An exposed strand edge offers a binder backbone hydrogen bonds, but water satisfies those too, so the side chains around it also need something to bury. On this DUF3293 domain-containing protein from Burkholderiaceae, the edge lies among leucines, methionines and arginines. A 63-residue minibinder was mutated against that site, and because both structures and outcomes were computed, every change in binding here is a prediction rather than a measurement.

Target sequence: MNHETLAAYMATLYRIHTQPAIDVRIGETNAAVAALLALHRVESAVFVTAFNPFSRRLGDEQNAARQHRLAEYLDGLTLAAIAGAGIDPTGAWPAETSLLALGATSATADDLMREFEQNAVVVIDRKGSVRLLLHPQLRDAPSLG

Starting binder: MIVTLKLSELSPELRERVRPFEGNGTIAIEFPDSMSEEEARRLFVDWLGEEVWEAYEEAERRR

Predicted complex (target, then binder):
């Protein structure tokens, strides 16, 4: 993962399509998302997309198919998911349809990044702390970015 | 390993260097458990620079 891709993750607005919507950013402690996790009786959640594996732009139909696979994967793990989107506030990148996987742990996040070829995912803990978790293979594999 | 660094804790010169990564005013990166601390440091330094890593270490000592 290169310098520009990391900056893009840091700048992204992560919108959870609850009613009202909850918007989170990396580095935030967000009370609304903490309350959401408590409501669902989970200790953590992972915000993830299957769009654009390793930041390679795919067509809309390919990305929709990948996102459908992601929803099926989470259902197979018996994890509830809430719709969301990664939004580029500058408009340089189209919004990426995403899912908030309730109850997903860092170990689940590692598996999701491997399965769906994502450089990073957003992890949210029970206090509503929002951080970027990097792909487990990032350190020695330039092909990751 | 989780690296948390508030940009308000950086000198103006370092803050300008990391402005593209400022997000919500705090850098919050979790390196995978499978990655050694030395590997995580190298990646961080490659992205953000040695002086920013030293600022992170300084902030950690004060907690």
């Amino acid at each position: 993962m290169n310098h520009e891709t990391l900056a893009a993750y840091m700048a992204t607005l992560y919108r959870i399509h609850t009613q009202p919507a909850i918007d989170v950013r990396i580095g935030e402690t967000n009370a609304a998302v903490a309350a959401l996790l408590a409501l669902h009786r989970v200790e953590s959640a992972v915000f993830v997309t299957a769009f654009n594996p390793f930041s390679r732009r795919l067509g809309d139909e390919q990305n929709a198919a990948r996102q459908h696979r992601l929803a099926e994967y989470l259902d197979g793990l018996t994890l509830a998911a809430i719709a969301g989107a990664g939004i580029d506030p500058t408009g340089a990148w189209p919004a990426e349809t995403s899912l908030l996987a309730l109850g997903a742990t860092s170990a689940t996040a590692d598996d999701l990044m491997r399965e769906f070829e994502q450089n990073a995912v957003v992890v949210i803990d029970r206090k509503g702390s929002v951080r970027l978790l990097l792909h487990p293979q990032l350190r020695d594999a330039p092909s990751l970015g | 390993m989780i690296v948390t660094l508030k940009l308000s804790e950086l000198s103006p010169e370092l803050r300008e260097r990391v402005r593209p990564f400022e997000g919500n005013g705090t850098i919050a990166i979790e390196f995978p458990d499978s990655m050694s601390e030395e590997e995580a440091r190298r990646l961080f330094v490659d992205w953000l620079g040695e002086e920013v890593w030293e600022a992170y270490e300084e902030a950690e000592r004060r907690r």

At the start, the binder's second strand paired through A28 and E30 with the backbone of target L132 and L134. Binder E30 and E39 formed salt bridges with target R131 and R139, respectively, while binder F21 and W47 rested against the target's N-terminal helix.

The first candidate, M35W+D46S, gave a predicted gain. In the loop after the paired strand, M35 had made no steady contact, whereas tryptophan lay against target P136, L138 and R139 and hydrogen-bonded to the P136 backbone. Position 46, in the second helix, engaged nothing before or after, so the indole, with its broad face and NH donor, was the likelier cause. Both mutations were carried forward.

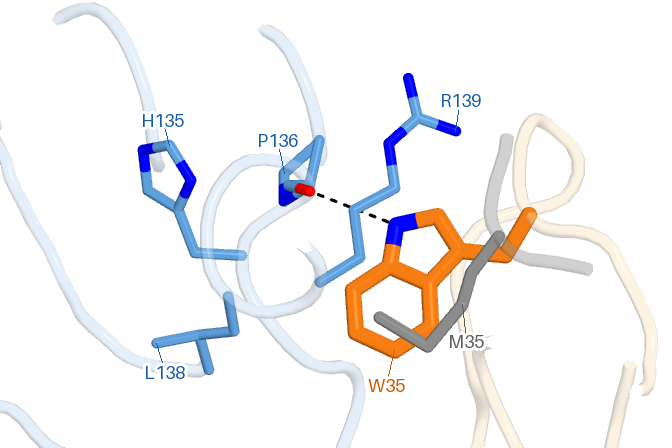
M35W beside target P136, L138 and R139, with the old side chain gray, the new one orange and target residues blue. Here and below, any dashes link polar atoms that lie close in one sampled model; a bond that most other predictions lack is treated as absent in the text.

F21Y+F31L caused a large predicted loss. Loop residue F21 had covered target H3, L6 and A7, and strand residue F31 had leaned on target L134. The variant could not be placed reliably, leaving no new contacts to separate the two mutations.

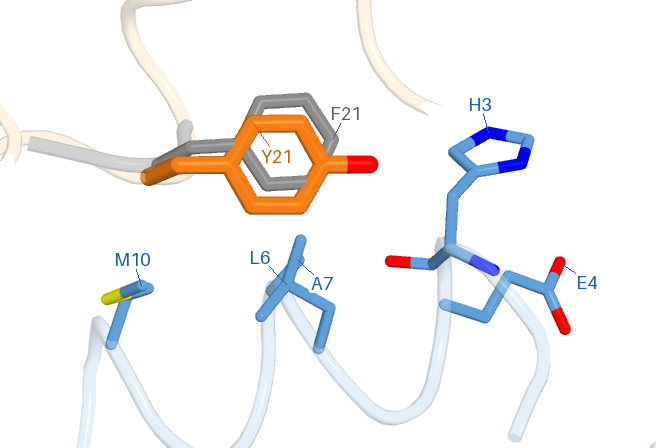
F21Y, laid onto the earlier design's pose, near target H3, L6 and A7.

With A28G+W35F, computed binding dropped steeply. Glycine kept the backbone bond to target L132 but no longer touched R131, and phenylalanine covered the same patch as tryptophan without donating to P136. The binder's E39 salt bridge also vanished. A floppier strand and the missing indole NH could both have contributed.

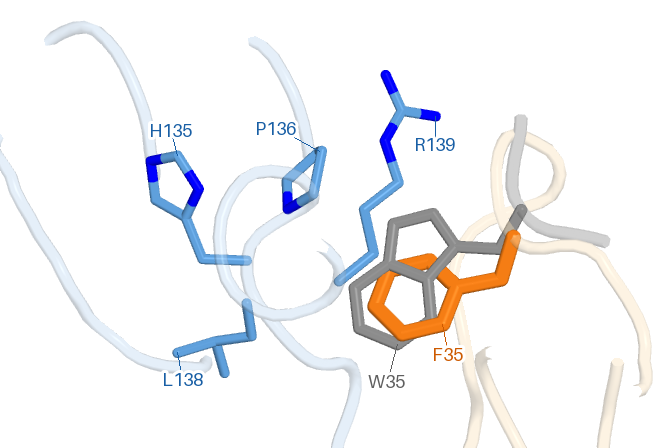
W35F beside target P136, L138 and R139.

F21Y+L48F was predicted to improve binding. Tyrosine kept the ring's contacts and added a hydrogen bond to target H3, while F48, in the second helix, reached target L6 as leucine had not. Either could have helped, and this became the best design so far. Tyrosine's acceptability here cast suspicion on F31L in the earlier pair.

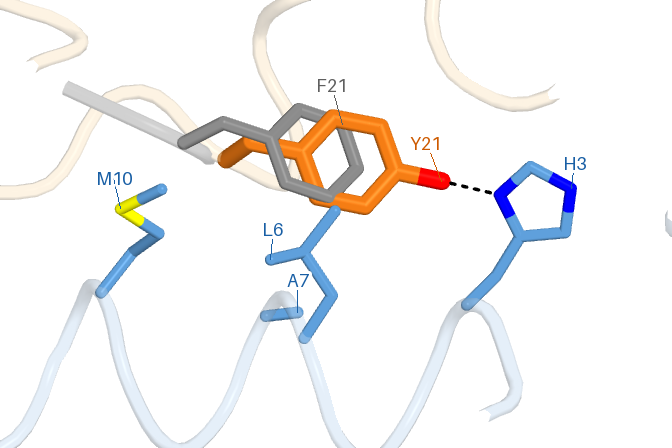
F21Y beside target H3, L6 and A7.

P20E+G23S left computed binding essentially unchanged. Both sat in the loop around Y21, where position 20 still only grazed target A7. Serine gained a hydrogen bond to the backbone of target I26, perhaps merely replacing one to water. Neither was kept.

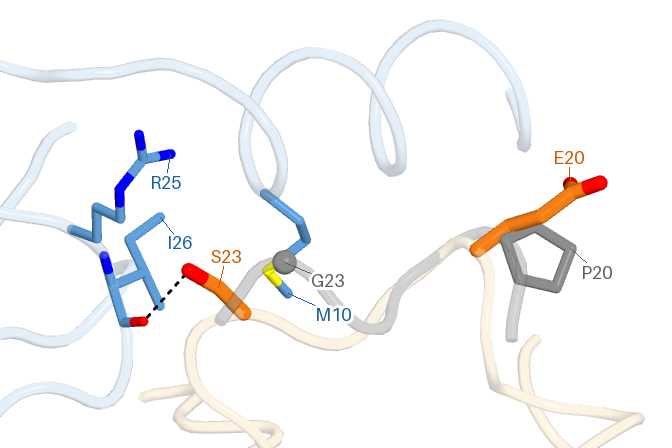
G23S and P20E, with target M10, R25 and I26.

S8E+P20E likewise made no appreciable predicted difference and was set aside. Loop position 8 stayed clear of the target and E20 merely brushed target H3 and A7, so neither new charge found a partner.

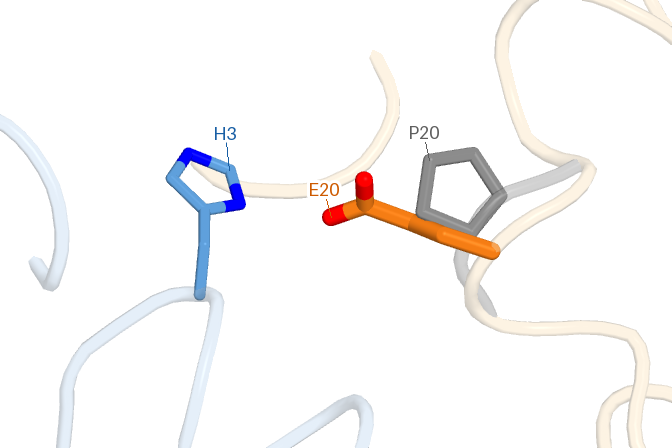
P20E near target H3.

The modelled interface improved with V18L+I29L. On the paired strand, isoleucine had touched target M10 and L134; leucine, which branches farther from the backbone, touched M10 and L132. That may have been a snugger hydrophobic fit, although L18, away from the target in the first helix, could have acted through the binder's own packing. This was now the best design so far.

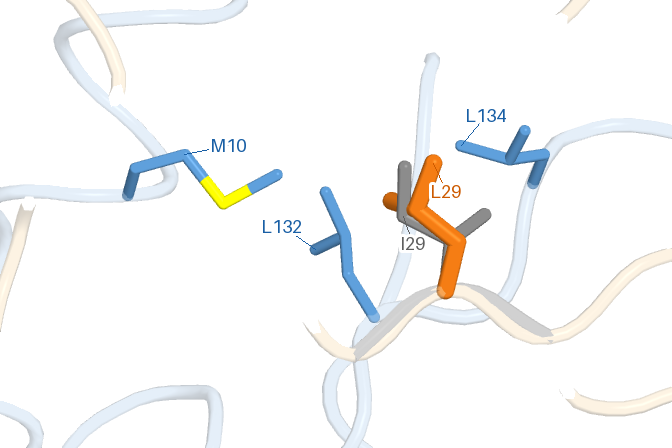
I29L among target M10, L132 and L134.

Y21S+T26Y was predicted to bind worse. Serine hydrogen-bonded to target H3 but left L6 and A7 without the ring's cover, and strand residue 26 touched only target G27 despite its added bulk. A hydroxyl apparently could not substitute for aromatic surface, though Y26 may have shared the blame.

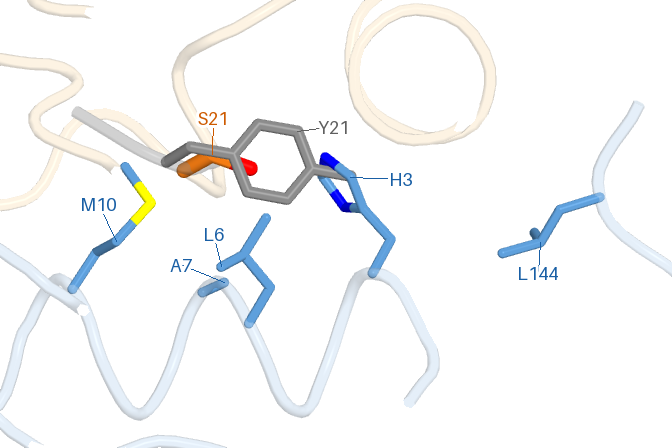
Y21S beside target H3, L6 and A7.

For Y21F+I27R, the predicted loss was large, and no dependable complex emerged. Phenylalanine had already been accommodated at 21, which pointed toward the arginine. I27 had only skimmed target M10, so a charge at this strand position may have disturbed the binder's fold or the approach to that nonpolar patch.

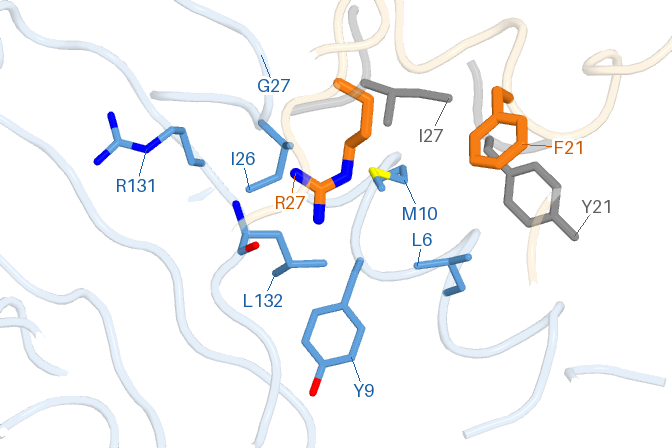
Y21F and I27R, laid onto the earlier design's pose, with target L6, M10 and L132.

Computed binding went down with E30A+S46F. Alanine gave up the salt bridge to target R131 and the backbone bond to L134, and binder F31 and P32 slipped off L134 as well. F46 traded target S143 for P142. The pattern suggested that the end of the paired strand had loosened.

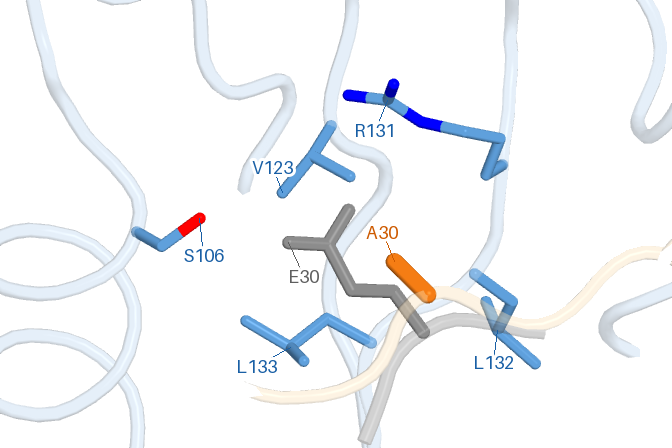
E30A beside target R131, L132 and L133.

E39H+L43Y, both in the second helix, was predicted to impair binding. Histidine lost the salt bridge to target R139, which binder S34 and W35 also released. Tyrosine reached much farther than leucine, touching target L134 and L138 through A141 and hydrogen-bonding to the M1 backbone. More contact seemingly did not compensate for the weakened hold on the arginine.

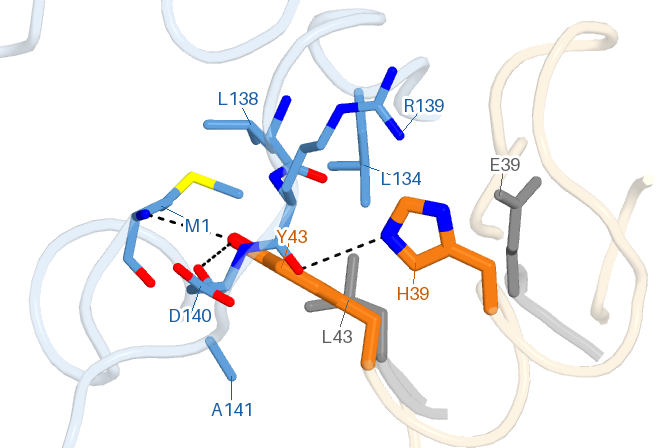
L43Y and E39H, with target M1, L134, L138 and R139.

R42Q+L43F was neutral in predicted binding and was not kept. Position 42 made no steady contact either way. F43 settled against target L134 and L138, but binder W47 lost L134 and L144, so neighbors in the helix may simply have traded surface.

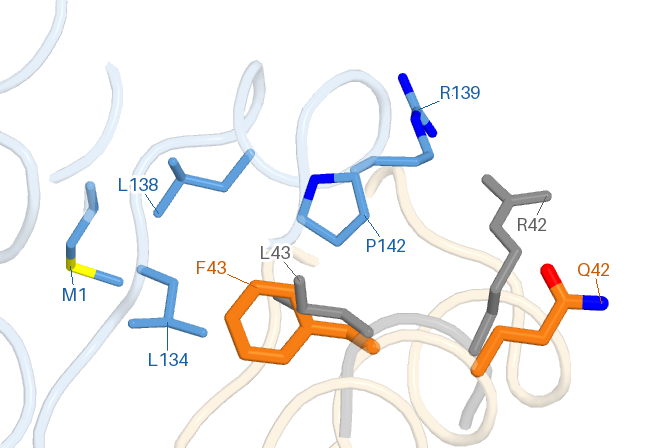
L43F and R42Q, with target L134, L138 and R139.

The modelled interface deteriorated with G23S+W47F. Serine repeated its bond to target I26, previously part of a neutral pair, making W47F the stronger suspect. Tryptophan had spanned target M1, L6, L134, L138 and L144; the smaller ring kept M1 and L6 and lost the rest, despite a new backbone bond to H3.

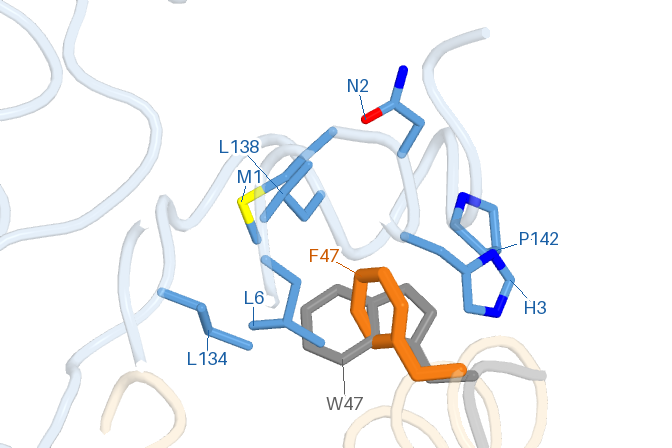
W47F among target M1, L6, L134 and L138.

P32Q+S46N brought a predicted loss. Proline, just past the strand, had rested on target L134 and P136. Glutamine instead hydrogen-bonded to target S106 and D110, while binder E30 and F31 lost their hold on L134. N46 hardly engaged anything. The new polar bonds probably came at the cost of strand pairing.

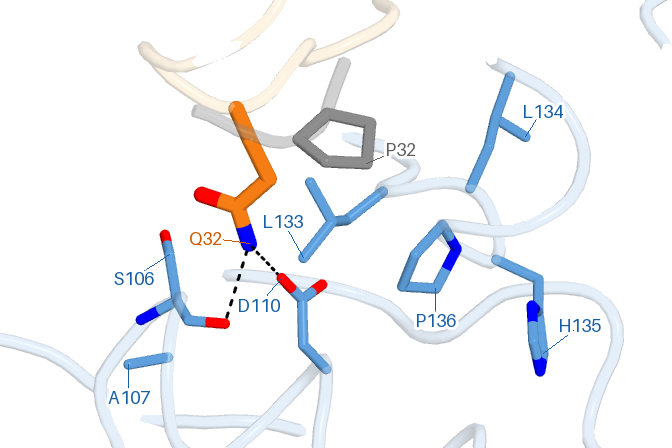
P32Q with target S106, D110, L134 and P136.

Computed binding held level with Y21F+S46D, so these reversions were not adopted. Phenylalanine covered the same target residues as tyrosine, whose bond to H3 had not persisted, and aspartate only skimmed target S143. This indirectly favored W35 and F48 as the sources of the earlier gains.

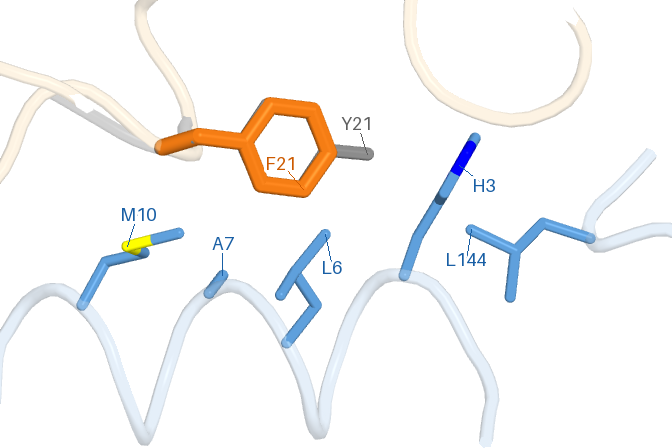
Y21F beside target H3, L6 and A7.

F31Q+R42H was predicted to bind far worse, with no credible placement on the target. R42 had lacked steady contacts, whereas F31 had rested on target L134. As with F31L, losing the ring may have undermined the strand's support, though neither mutation at 31 was tested alone.

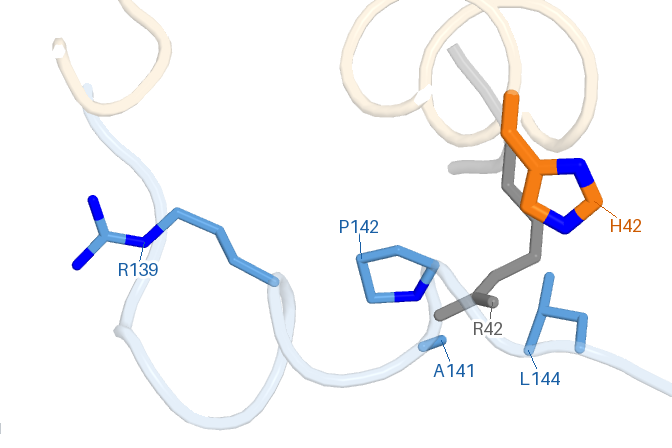
R42H near target R139, A141 and P142.

I2V+Y21L lowered computed binding. Valine, on the first strand, still touched target R131, while leucine kept target L6 and A7 but lost H3. Hydrophobicity alone seemed insufficient at 21, where a flat ring had reached the histidine.

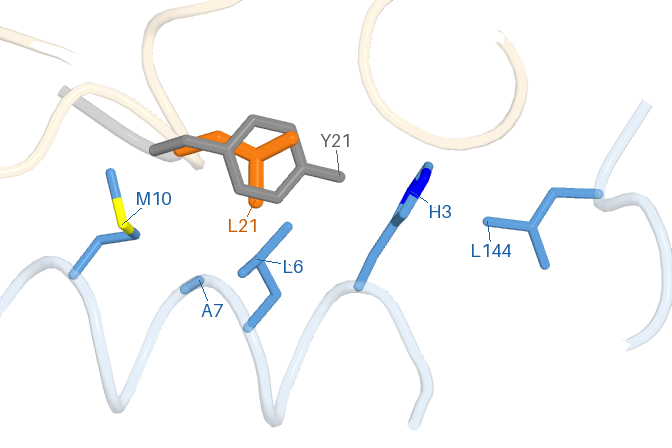
Y21L beside target H3, L6 and A7.

P20D+T26L produced a large predicted loss. Position 20 still grazed target A7 and position 26 still touched G27, so the contacts did not explain it.

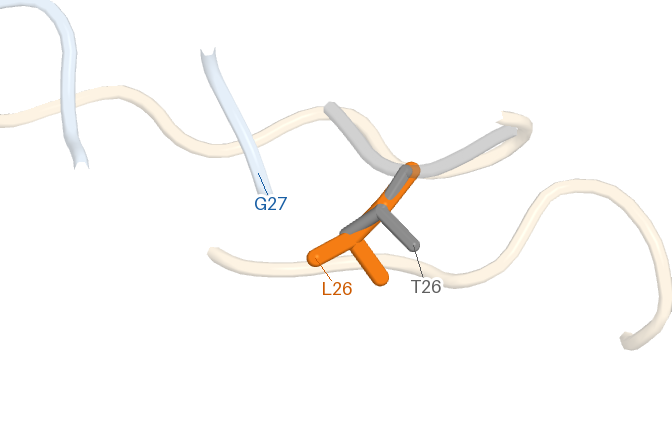
T26L beside target G27.

The best design overall carried V18L+F21Y+I29L+M35W+D46S+L48F. It had a confidently modelled interface and was predicted to bind far better than the starting binder.

Final binder: MIVTLKLSELSPELRERLRPYEGNGTIALEFPDSWSEEEARRLFVSWFGEEVWEAYEEAERRR

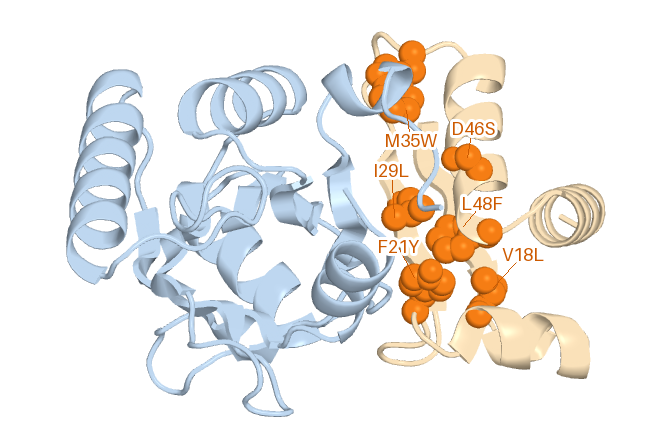
The final complex, with the target pale blue, the binder pale orange and side chains that differ from the start as orange spheres.

Although mutations always came in pairs, the predictions favor a recognizable arrangement. At its center is a strand paired with target L132 and L134, with alanine at binder position 28, leucine at 29, phenylalanine at 31 and proline at 32. Glutamates at 30 and 39 meet target R131 and R139. Around that strand, the predictions favor aromatics: phenylalanine or tyrosine at 21 over target H3, L6 and A7, tryptophan at 35 against P136, tryptophan at 47 across the leucine cluster, and probably phenylalanine at 48 against L6.

They argue against shrinking those rings, removing either glutamate, or giving up packing and strand pairing for peripheral hydrogen bonds. Arginine at 27 and larger side chains at 26 also appeared only in candidates with predicted losses.